User: The target is a hydrogenase maturation protease from Bacilli, possibly a single domain of it.

Target sequence: MKCQITETGYLQIPSEIAQRYFATGAVIAILDEHDLLIMPVNYVGAGGLILKYRNAKGDRSVLVSELLPDDVDYGPRTVEWDENALALRIPLYVK

Starting nanobody, numbered sequentially along the chain: QVQLQESGGGLVQAGGSLRLSCTVSGRIFDNSLVGWFRQAAGKGREFVAAMILIGGITYHTDSVKGRFTISKDSAKNTMYLQMNSLKPEDTAVYYCAHTSRPTSLREAESYDNWGQGTQVTVSS

The predicted pose of the binder on its target:
Amino acid sequence: MKCQITETGYLQIPSEIAQRYFATGAVIAILDEHDLLIMPVNYVGAGGLILKYRNAKGDRSVLVSELLPDDVDYGPRTVEWDENALALRIPLYVK
Amino acid sequence: QVQLQESGGGLVQAGGSLRLSCTVSGRIFDNSLVGWFRQAAGKGREFVAAMILIGGITYHTDSVKGRFTISKDSAKNTMYLQMNSLKPEDTAVYYCAHTSRPTSLREAESYDNWGQGTQVTVSS
């Protein structure tokens, strides 16, 4: 599975991932060492985020710039669903 | 505002056990992050364990994994740190911390509210 980090600090989530894991559109985004975790939730509290639609296909995005360390490059990321964290795991440092 | 109170610290022999408690008062959101940090003399605060309250997902630093367990009692608004197989290097002031706007699991700077700390001393 692949996501993209844009140069403006957005995480772009393709529609197939968003439909499978993020039906409500409400998430918690949190840093775990060198990985970004996106956890689906049923509603948004004070610290939660809403995924925005990018297009009619259902591609989503969320601003994560405040979570990203300064040295994280933009571009594609190979992501996985982490069953232990119940979250999408996005490695921030590739290669 | 959220207020935190730790208890359960003390002096214990190496190999022993303690259970720390953190009573949380104030409004708590399901997406809150609650954690334990520790500070040995002359050092900065070090991450020990955390829980995201929604779903009860827990995280532990490698040096305590298998020995320490974070848990909660939702009826009492109390979080626990069960510490087993204690070692002298576990000696520190242990702090409970909370944030309703989680950004990083392991960084003390990500937590808004802190307890006063409780001393744990592990003798050899």

Advisor: All structures and binding effects here, however plausible, are computed and not measured.

User: What happens with Ser100 to Arg, in the binder's CDR3? The serine only grazes the target's Ala46.

Advisor: Predicted affinity is essentially unchanged, so the starting design remains the parent for the next mutation. Arginine rests against Ala46 but finds no partner for its charge, which may be why the extra reach adds nothing.

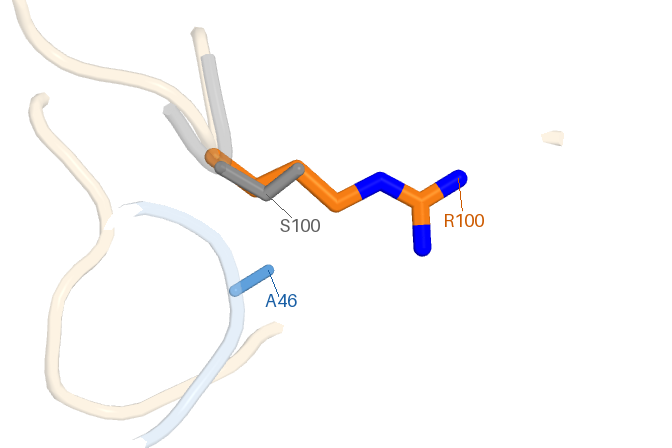
Ser100 to Arg beside Ala46, with the old side chain gray, the new one orange and the target's residues blue. The close-ups each come from a single predicted structure, whose polar contacts are dashed; a bond that most other predictions lack is treated as absent in the text.

User: How about Ile52 to Val in CDR2 together with Thr103 to Ile in CDR3? Ile52 lies against the target's Met39. Thr103 touches the target's Leu67 and forms a backbone-to-backbone hydrogen bond with its Leu31.

Advisor: Predicted affinity increases, and this candidate becomes the parent. Val52 still meets Met39, while Ile103 keeps the backbone bond and loses the Leu67 contact. These contacts don't explain the gain, and neither mutation can be credited alone.

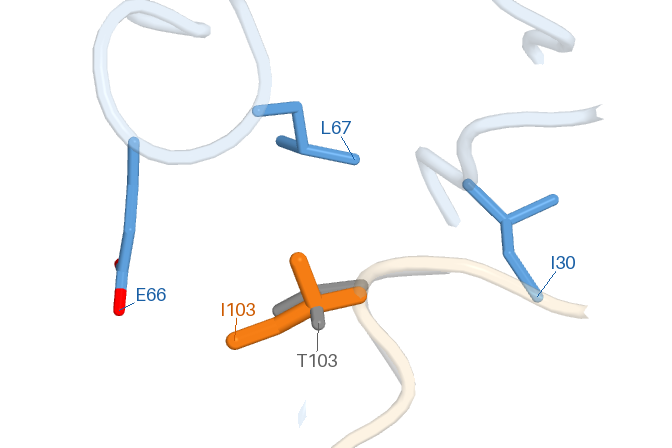
Thr103 to Ile, with the target's Ile30, Glu66 and Leu67.

User: The binder's Ile57, in CDR2, sits against the target's Met39, Ala85 and Leu86. What does Ile57 to Thr do?

Advisor: It ranks about level with the parent and is not kept. Threonine holds only the Ala85 contact. Its branched shape resembles isoleucine's, which may let it stand in despite being smaller and more polar.

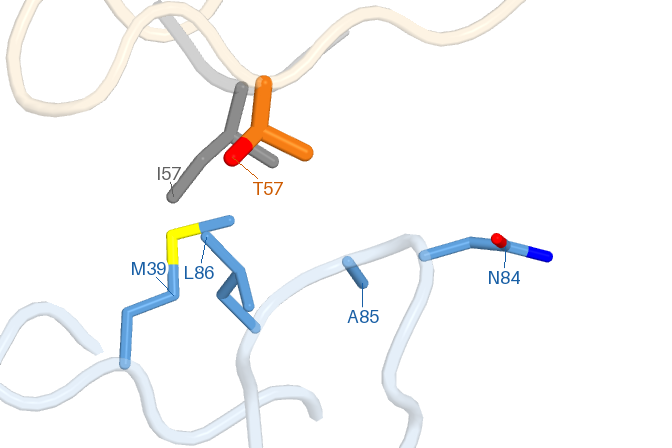
Ile57 to Thr, near the target's Met39, Asn84, Ala85 and Leu86.

User: And Ile57 to Glu, facing that same patch?

Advisor: This candidate is far less likely to bind, by the model, and is discarded. No reliable bound arrangement emerges. A plausible reason is that the nonpolar patch accepts a small neutral side chain but cannot compensate a carboxylate for the water it sheds.

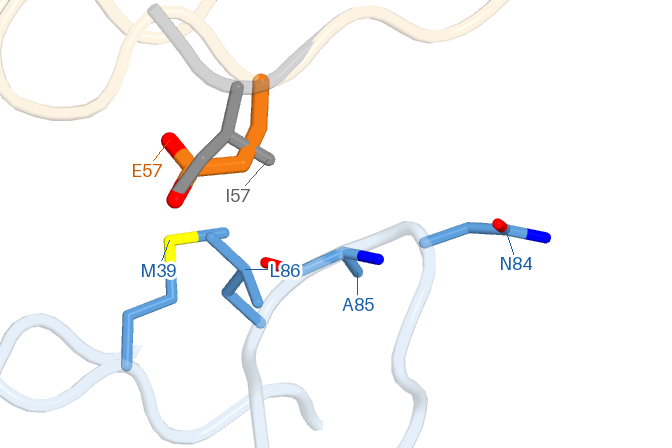
Ile57 to Glu, with the target's Met39, Asn84, Ala85 and Leu86.

User: In CDR1, what about Asp30 to Asn with Asn31 to Leu? Asp30 touches and hydrogen-bonds to the target's Tyr43. Asn31 touches the target's Ile28 and Ala46, and hydrogen-bonds to the Ala46 backbone.

Advisor: The pair is computed to be roughly neutral, so the parent stays. Asn30 has no lasting contact with the target, and Leu31 lies against Ile28, Gly45 and Ala46 without the hydrogen bond. Added nonpolar contact may offset the lost bonds, or those bonds may contribute little.

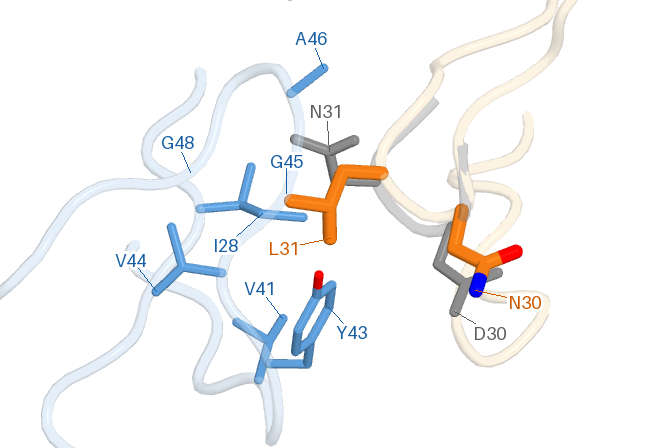
Asp30 to Asn and Asn31 to Leu, with target residues including Ile28, Tyr43, Gly45 and Ala46.

User: Ser104 in CDR3 just brushes the target's Ile30 and Leu31. How does Ser104 to Asn fare?

Advisor: Predicted affinity hardly moves, and the serine is retained. Asparagine contacts Leu31 and hydrogen-bonds to the backbone of the target's Glu33, while the binder's Arg106 settles against the target's Asp32. The new bond may simply replace one with water.

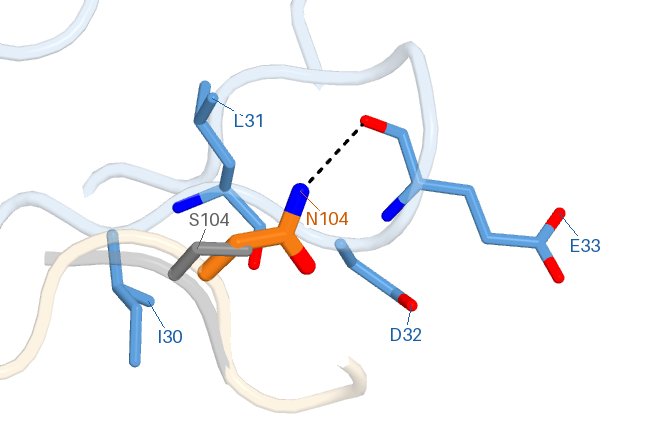
Ser104 to Asn, alongside the target's Ile30, Leu31, Asp32 and Glu33.

User: What about Leu105 to Ile? This CDR3 leucine rests on the target's Ile30 and Asp32, and its backbone hydrogen-bonds to that of the target's Leu31.

Advisor: Predicted affinity is higher, making this the new parent. Ile105 keeps all those interactions and also nestles against Leu31. Branching close to the backbone favors an extended conformation, so isoleucine may both fit more snugly and steady the pairing with the target's strand.

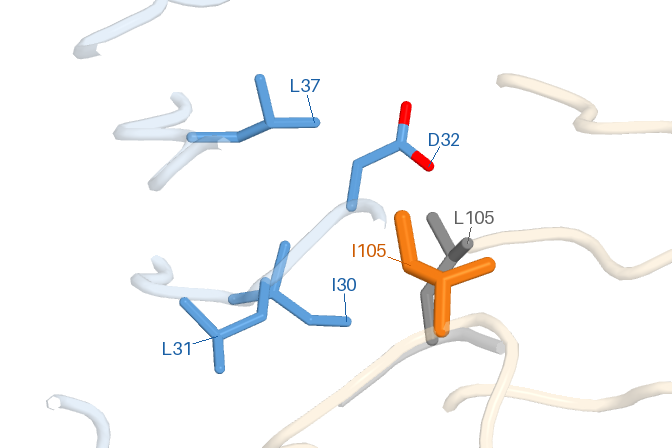
Leu105 to Ile, with the target's Ile30, Leu31, Asp32 and Leu37.

User: Does Ile57 to Thr behave differently in this parent? The isoleucine still touches the target's Met39, Ala85 and Leu86.

Advisor: Again it ranks about the same, and Ile57 stays. This time threonine reaches Leu86 as well as Ala85, and the binder's Tyr59 picks up the target's Asp32. Contact between position 57 and Met39 appears dispensable.

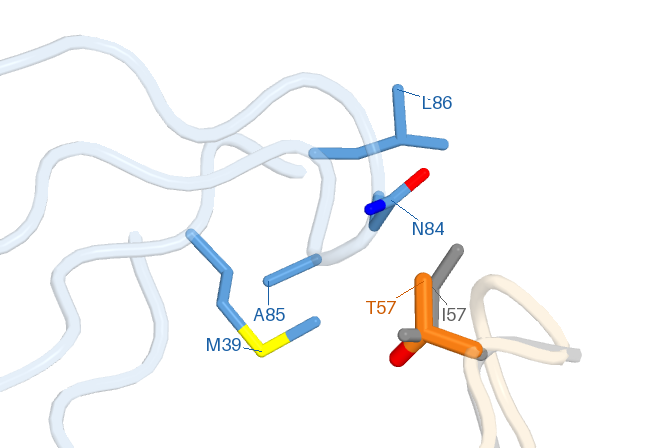
Ile57 to Thr, facing the target's Met39, Asn84, Ala85 and Leu86.

User: What does Ser104 to Val do, where serine has only glancing contact with the target's Ile30 and Leu31?

Advisor: Predicted affinity decreases sharply, and the mutation is dropped. The model finds no convincing complex. Since serine and asparagine both work here, valine's nonpolar branch may crowd the site or disfavor the loop shape needed between the binder's backbone-bonded residues 103 and 105.

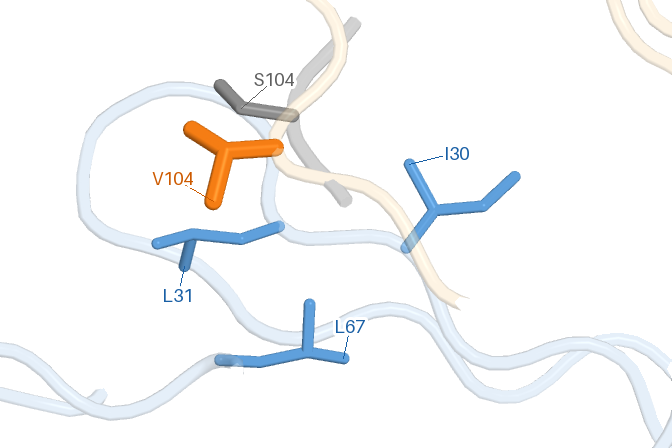
Ser104 to Val, near the target's Ile30, Leu31 and Leu67.

User: And Ser104 to Arg, in place of that same lightly touching serine?

Advisor: It ranks far worse, so the parent is unchanged. Arginine touches the target's Leu31 and hydrogen-bonds to the backbone of its Leu67 and Leu68, but the binder's Leu33 and Pro102 both lose the target's Ile30. Accommodating the long side chain probably shifts the binder off that hydrophobic contact, at a cost the new bonds don't repay.

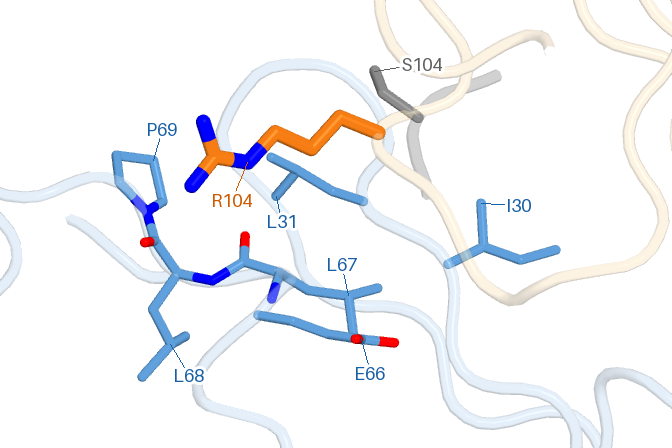
Ser104 to Arg, with target residues including Ile30, Leu31, Leu67 and Leu68.

User: Tyr59 in CDR2 leans on the target's Leu37. What happens with Tyr59 to Lys?

Advisor: The mutation is computed to be strongly unfavorable and is rejected. With no trustworthy pose, the reason is tentative: a flexible, charged chain probably cannot cover Leu37 as a flat aromatic ring does.

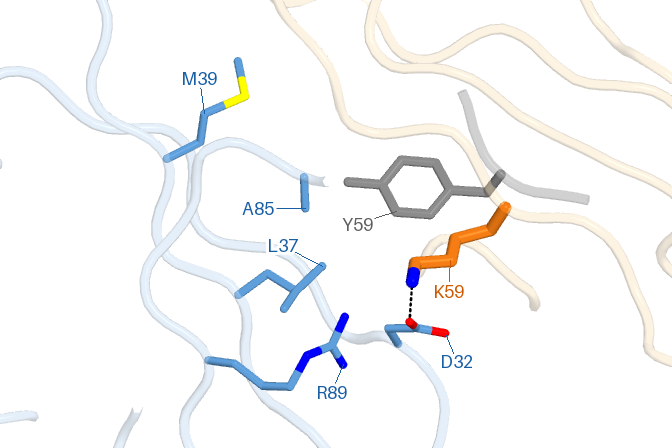
Tyr59 to Lys, with the target's Asp32, Leu37, Met39, Ala85 and Arg89.

User: What about Leu33 to Ala in CDR1? That leucine contacts the target's Ile30.

Advisor: Predicted affinity is much lower, and Leu33 stays. The model cannot place this candidate with confidence. Alanine is probably too short to reach Ile30, leaving a gap at a hydrophobic contact, though the leucine may also support the binder's own loops.

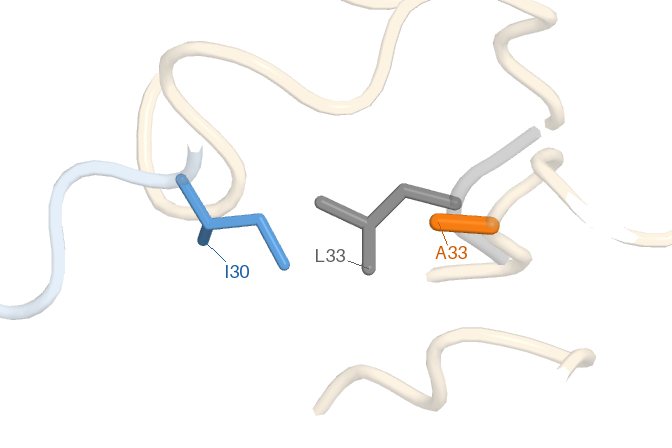
Leu33 to Ala, opposite the target's Ile30.

User: Suppose Tyr59 to Glu comes with Ile103 to Met. Tyr59 touches the target's Leu37, and Ile103 makes the backbone bond to its Leu31.

Advisor: The candidate ranks much worse, and neither mutation is kept. Glu59 forms a salt bridge with the target's Arg89, but leaves Leu37 and presses against the like-charged Asp32. Met103 keeps the backbone bond and reaches the target's Glu66 and Leu67, while the binder's Ile57 trades Leu86 for Leu37. Losing the ring is a reasonable suspect given the lysine result, and repulsion may add to it, but methionine's share is unknown.

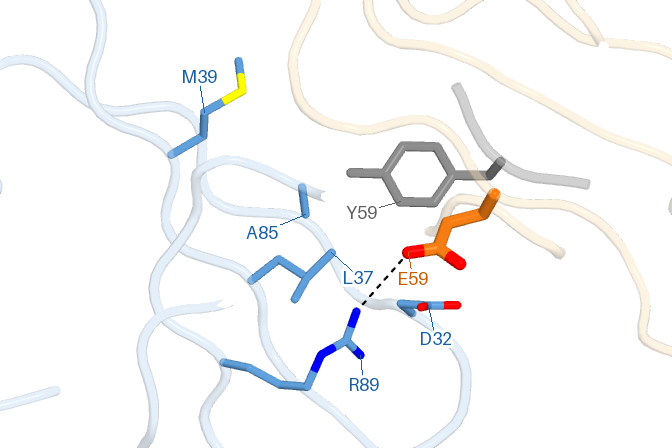
Tyr59 to Glu, among the target's Asp32, Leu37, Met39, Ala85 and Arg89.

User: Gly55 in CDR2 makes no consistent contact with the target. What does Gly55 to Val do?

Advisor: It is computed to be favorable, and this candidate takes over as the parent. Valine lightly touches the target's Met39, Pro40 and Val41. It may add a little hydrophobic cover or stiffen the loop, though such faint contacts don't fully explain the gain.

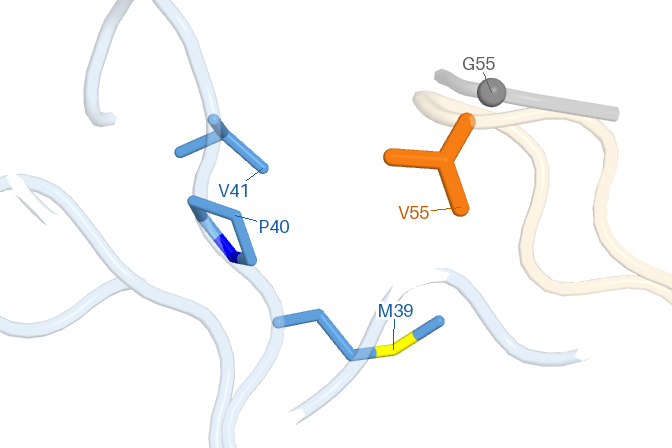
Gly55 to Val, beside the target's Met39, Pro40 and Val41.

User: How does Ile103 to Asp fare? The isoleucine's steady contact is its backbone bond to the target's Leu31.

Advisor: Predicted affinity decreases, so Ile103 is retained. Aspartate preserves the bond and touches the target's Leu67, as threonine did. The likely cost is a negative charge beside that leucine and near the target's Glu66, along with a weaker preference for an extended backbone.

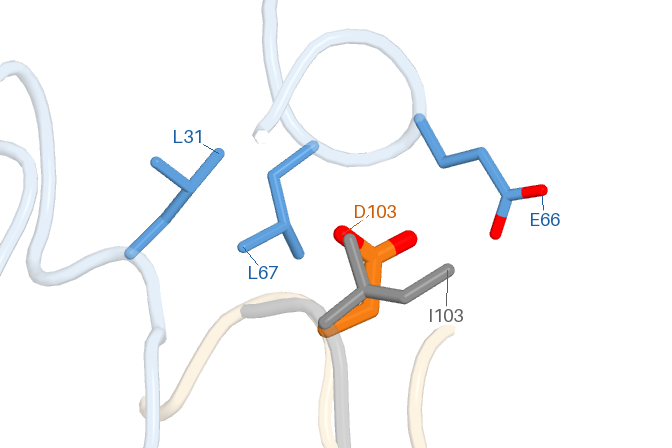
Ile103 to Asp, with the target's Leu31, Glu66 and Leu67.

User: What about Asn31 to Tyr? In this parent, the binder's Asn31 touches the target's Ile28, Gly45, Ala46 and Gly47, and hydrogen-bonds to the backbone of Gly45 and Ala46.

Advisor: Predicted affinity is about the same, and Asn31 stays. Tyrosine extends the contact to the target's Gly48 and hydrogen-bonds to the backbone of Tyr43 and Gly45. However, the binder's Phe29 loses Ala46 and its Ile54 loses Val41, so gains and losses may cancel.

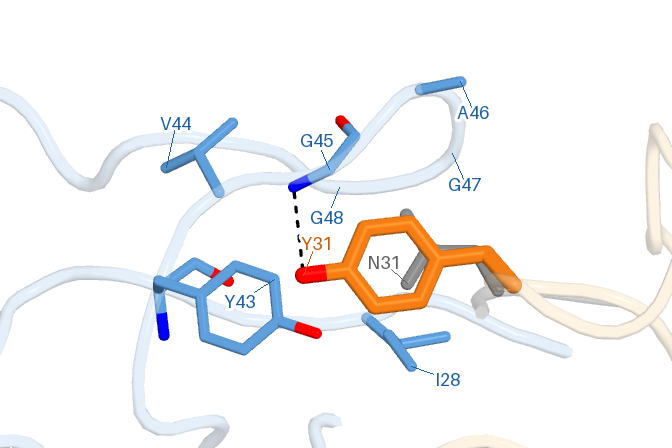
Asn31 to Tyr, with the target's Ile28 and its loop from Tyr43 to Gly48.

User: And Ile105 to Tyr? The isoleucine lies against the target's Ile30, Leu31 and Asp32, with a backbone bond to Leu31.

Advisor: By the model, this candidate is much less likely to bind, and it is set aside. It yields no dependable pose. A site that takes leucine and prefers isoleucine probably lacks room for the ring, which could pry the paired backbones apart.

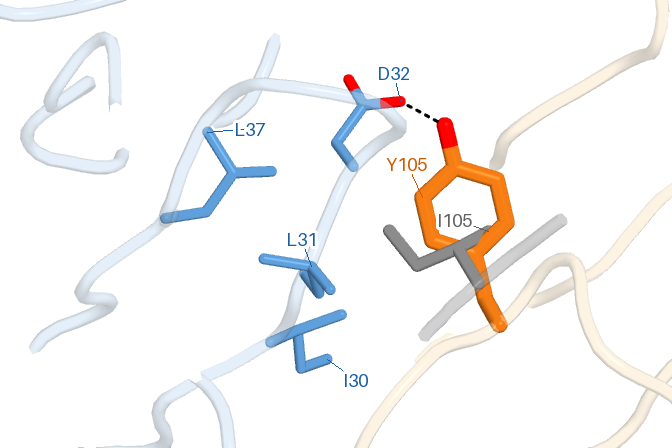
Ile105 to Tyr, against the target's Ile30, Leu31, Asp32 and Leu37.

User: What happens with Ile57 to Phe plus Pro102 to Glu? Ile57 touches the target's Met39, Ala85 and Leu86, and Pro102 in CDR3 rests on the target's Ile30.

Advisor: Together they are computed to be highly unfavorable, and the parent stands. No credible complex is found. Phenylalanine may be too bulky, or glutamate may remove proline's rigidity while placing charge against Ile30. The two effects cannot be separated.

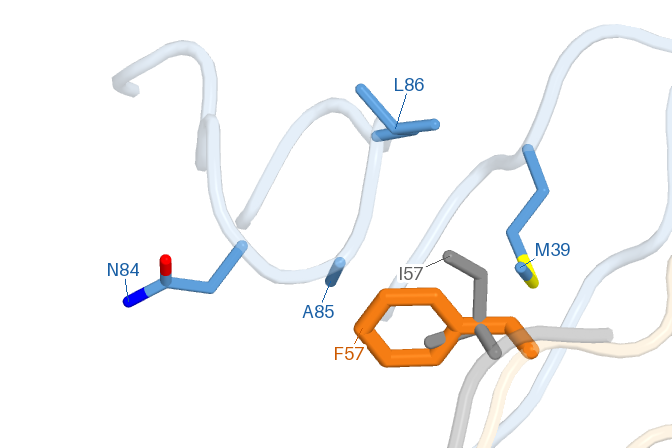
Ile57 to Phe, with the target's Met39, Asn84, Ala85 and Leu86.

User: Arg106 in CDR3 forms salt bridges with the target's Asp32 and Glu33 and lies along Glu33. What does Arg106 to Trp do?

Advisor: Predicted affinity is far lower, so Arg106 is kept. The model settles on no clear binding arrangement. Tryptophan cannot form those salt bridges, and its large neutral ring probably suits this acidic spot poorly.

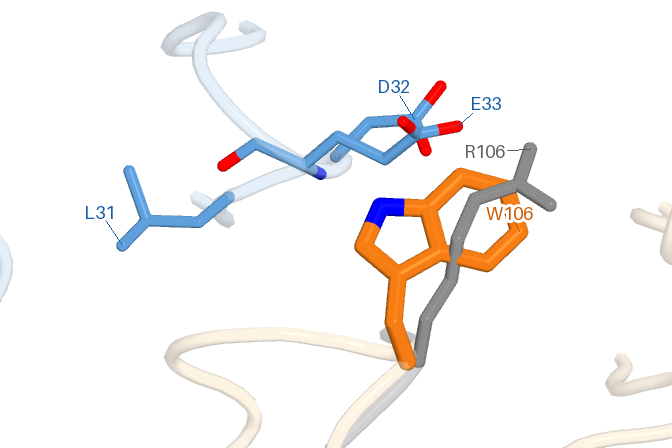
Arg106 to Trp, laid onto the earlier design's pose, with the target's Leu31, Asp32 and Glu33.

User: Which design is best overall?

Advisor: The one carrying Ile52 to Val, Gly55 to Val, Thr103 to Ile and Leu105 to Ile. It ranks far better than the start, although its predicted interface is only moderately confident.

Final sequence: QVQLQESGGGLVQAGGSLRLSCTVSGRIFDNSLVGWFRQAAGKGREFVAAMVLIVGITYHTDSVKGRFTISKDSAKNTMYLQMNSLKPEDTAVYYCAHTSRPISIREAESYDNWGQGTQVTVSS

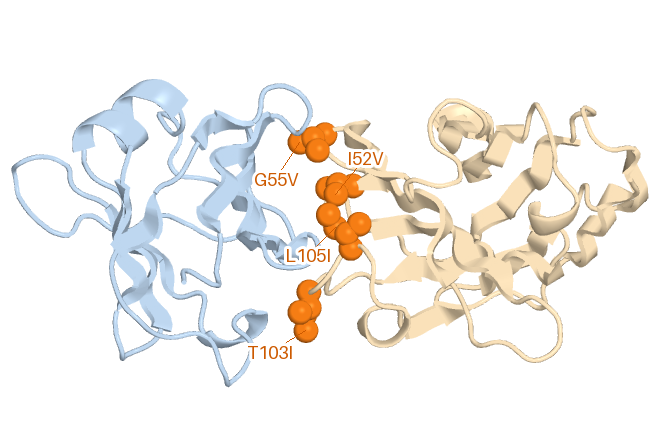
The whole final complex, with the target pale blue, the binder pale orange and side chains that differ from the start as orange spheres.

User: What does this target want from a binder?

Advisor: The predictions favor compact nonpolar side chains over the target's strands, with a positive charge at the acidic edge. In CDR3, the binder's residues 103 and 105 bond to the backbone of the target's Leu31. Isoleucine is preferred at 105 and suits 103 better than aspartate, while 104 favors a small polar residue. The binder's Leu33 and Pro102 join Ile105 in covering the target's Ile30, and its Arg106 pairs with the target's Asp32 and Glu33.

In CDR2, the predictions favor tyrosine at 59 against the target's Leu37, isoleucine or threonine at 57 against its Ala85 and Leu86, and valine over glycine at 55. The binder's Val52 and Ile54 cover the target's Met39 and Val41. Binder positions 30, 31 and 100 tolerate the changes tried, with no predicted gain.

The predictions argue against glutamate at the binder's 57, charge at 59, aspartate at 103, valine or arginine at 104, a bulky ring at 105, shrinking Leu33 and giving up the charge of Arg106. Extra hydrogen bonds bring no predicted benefit here when they come at the expense of existing hydrophobic contacts.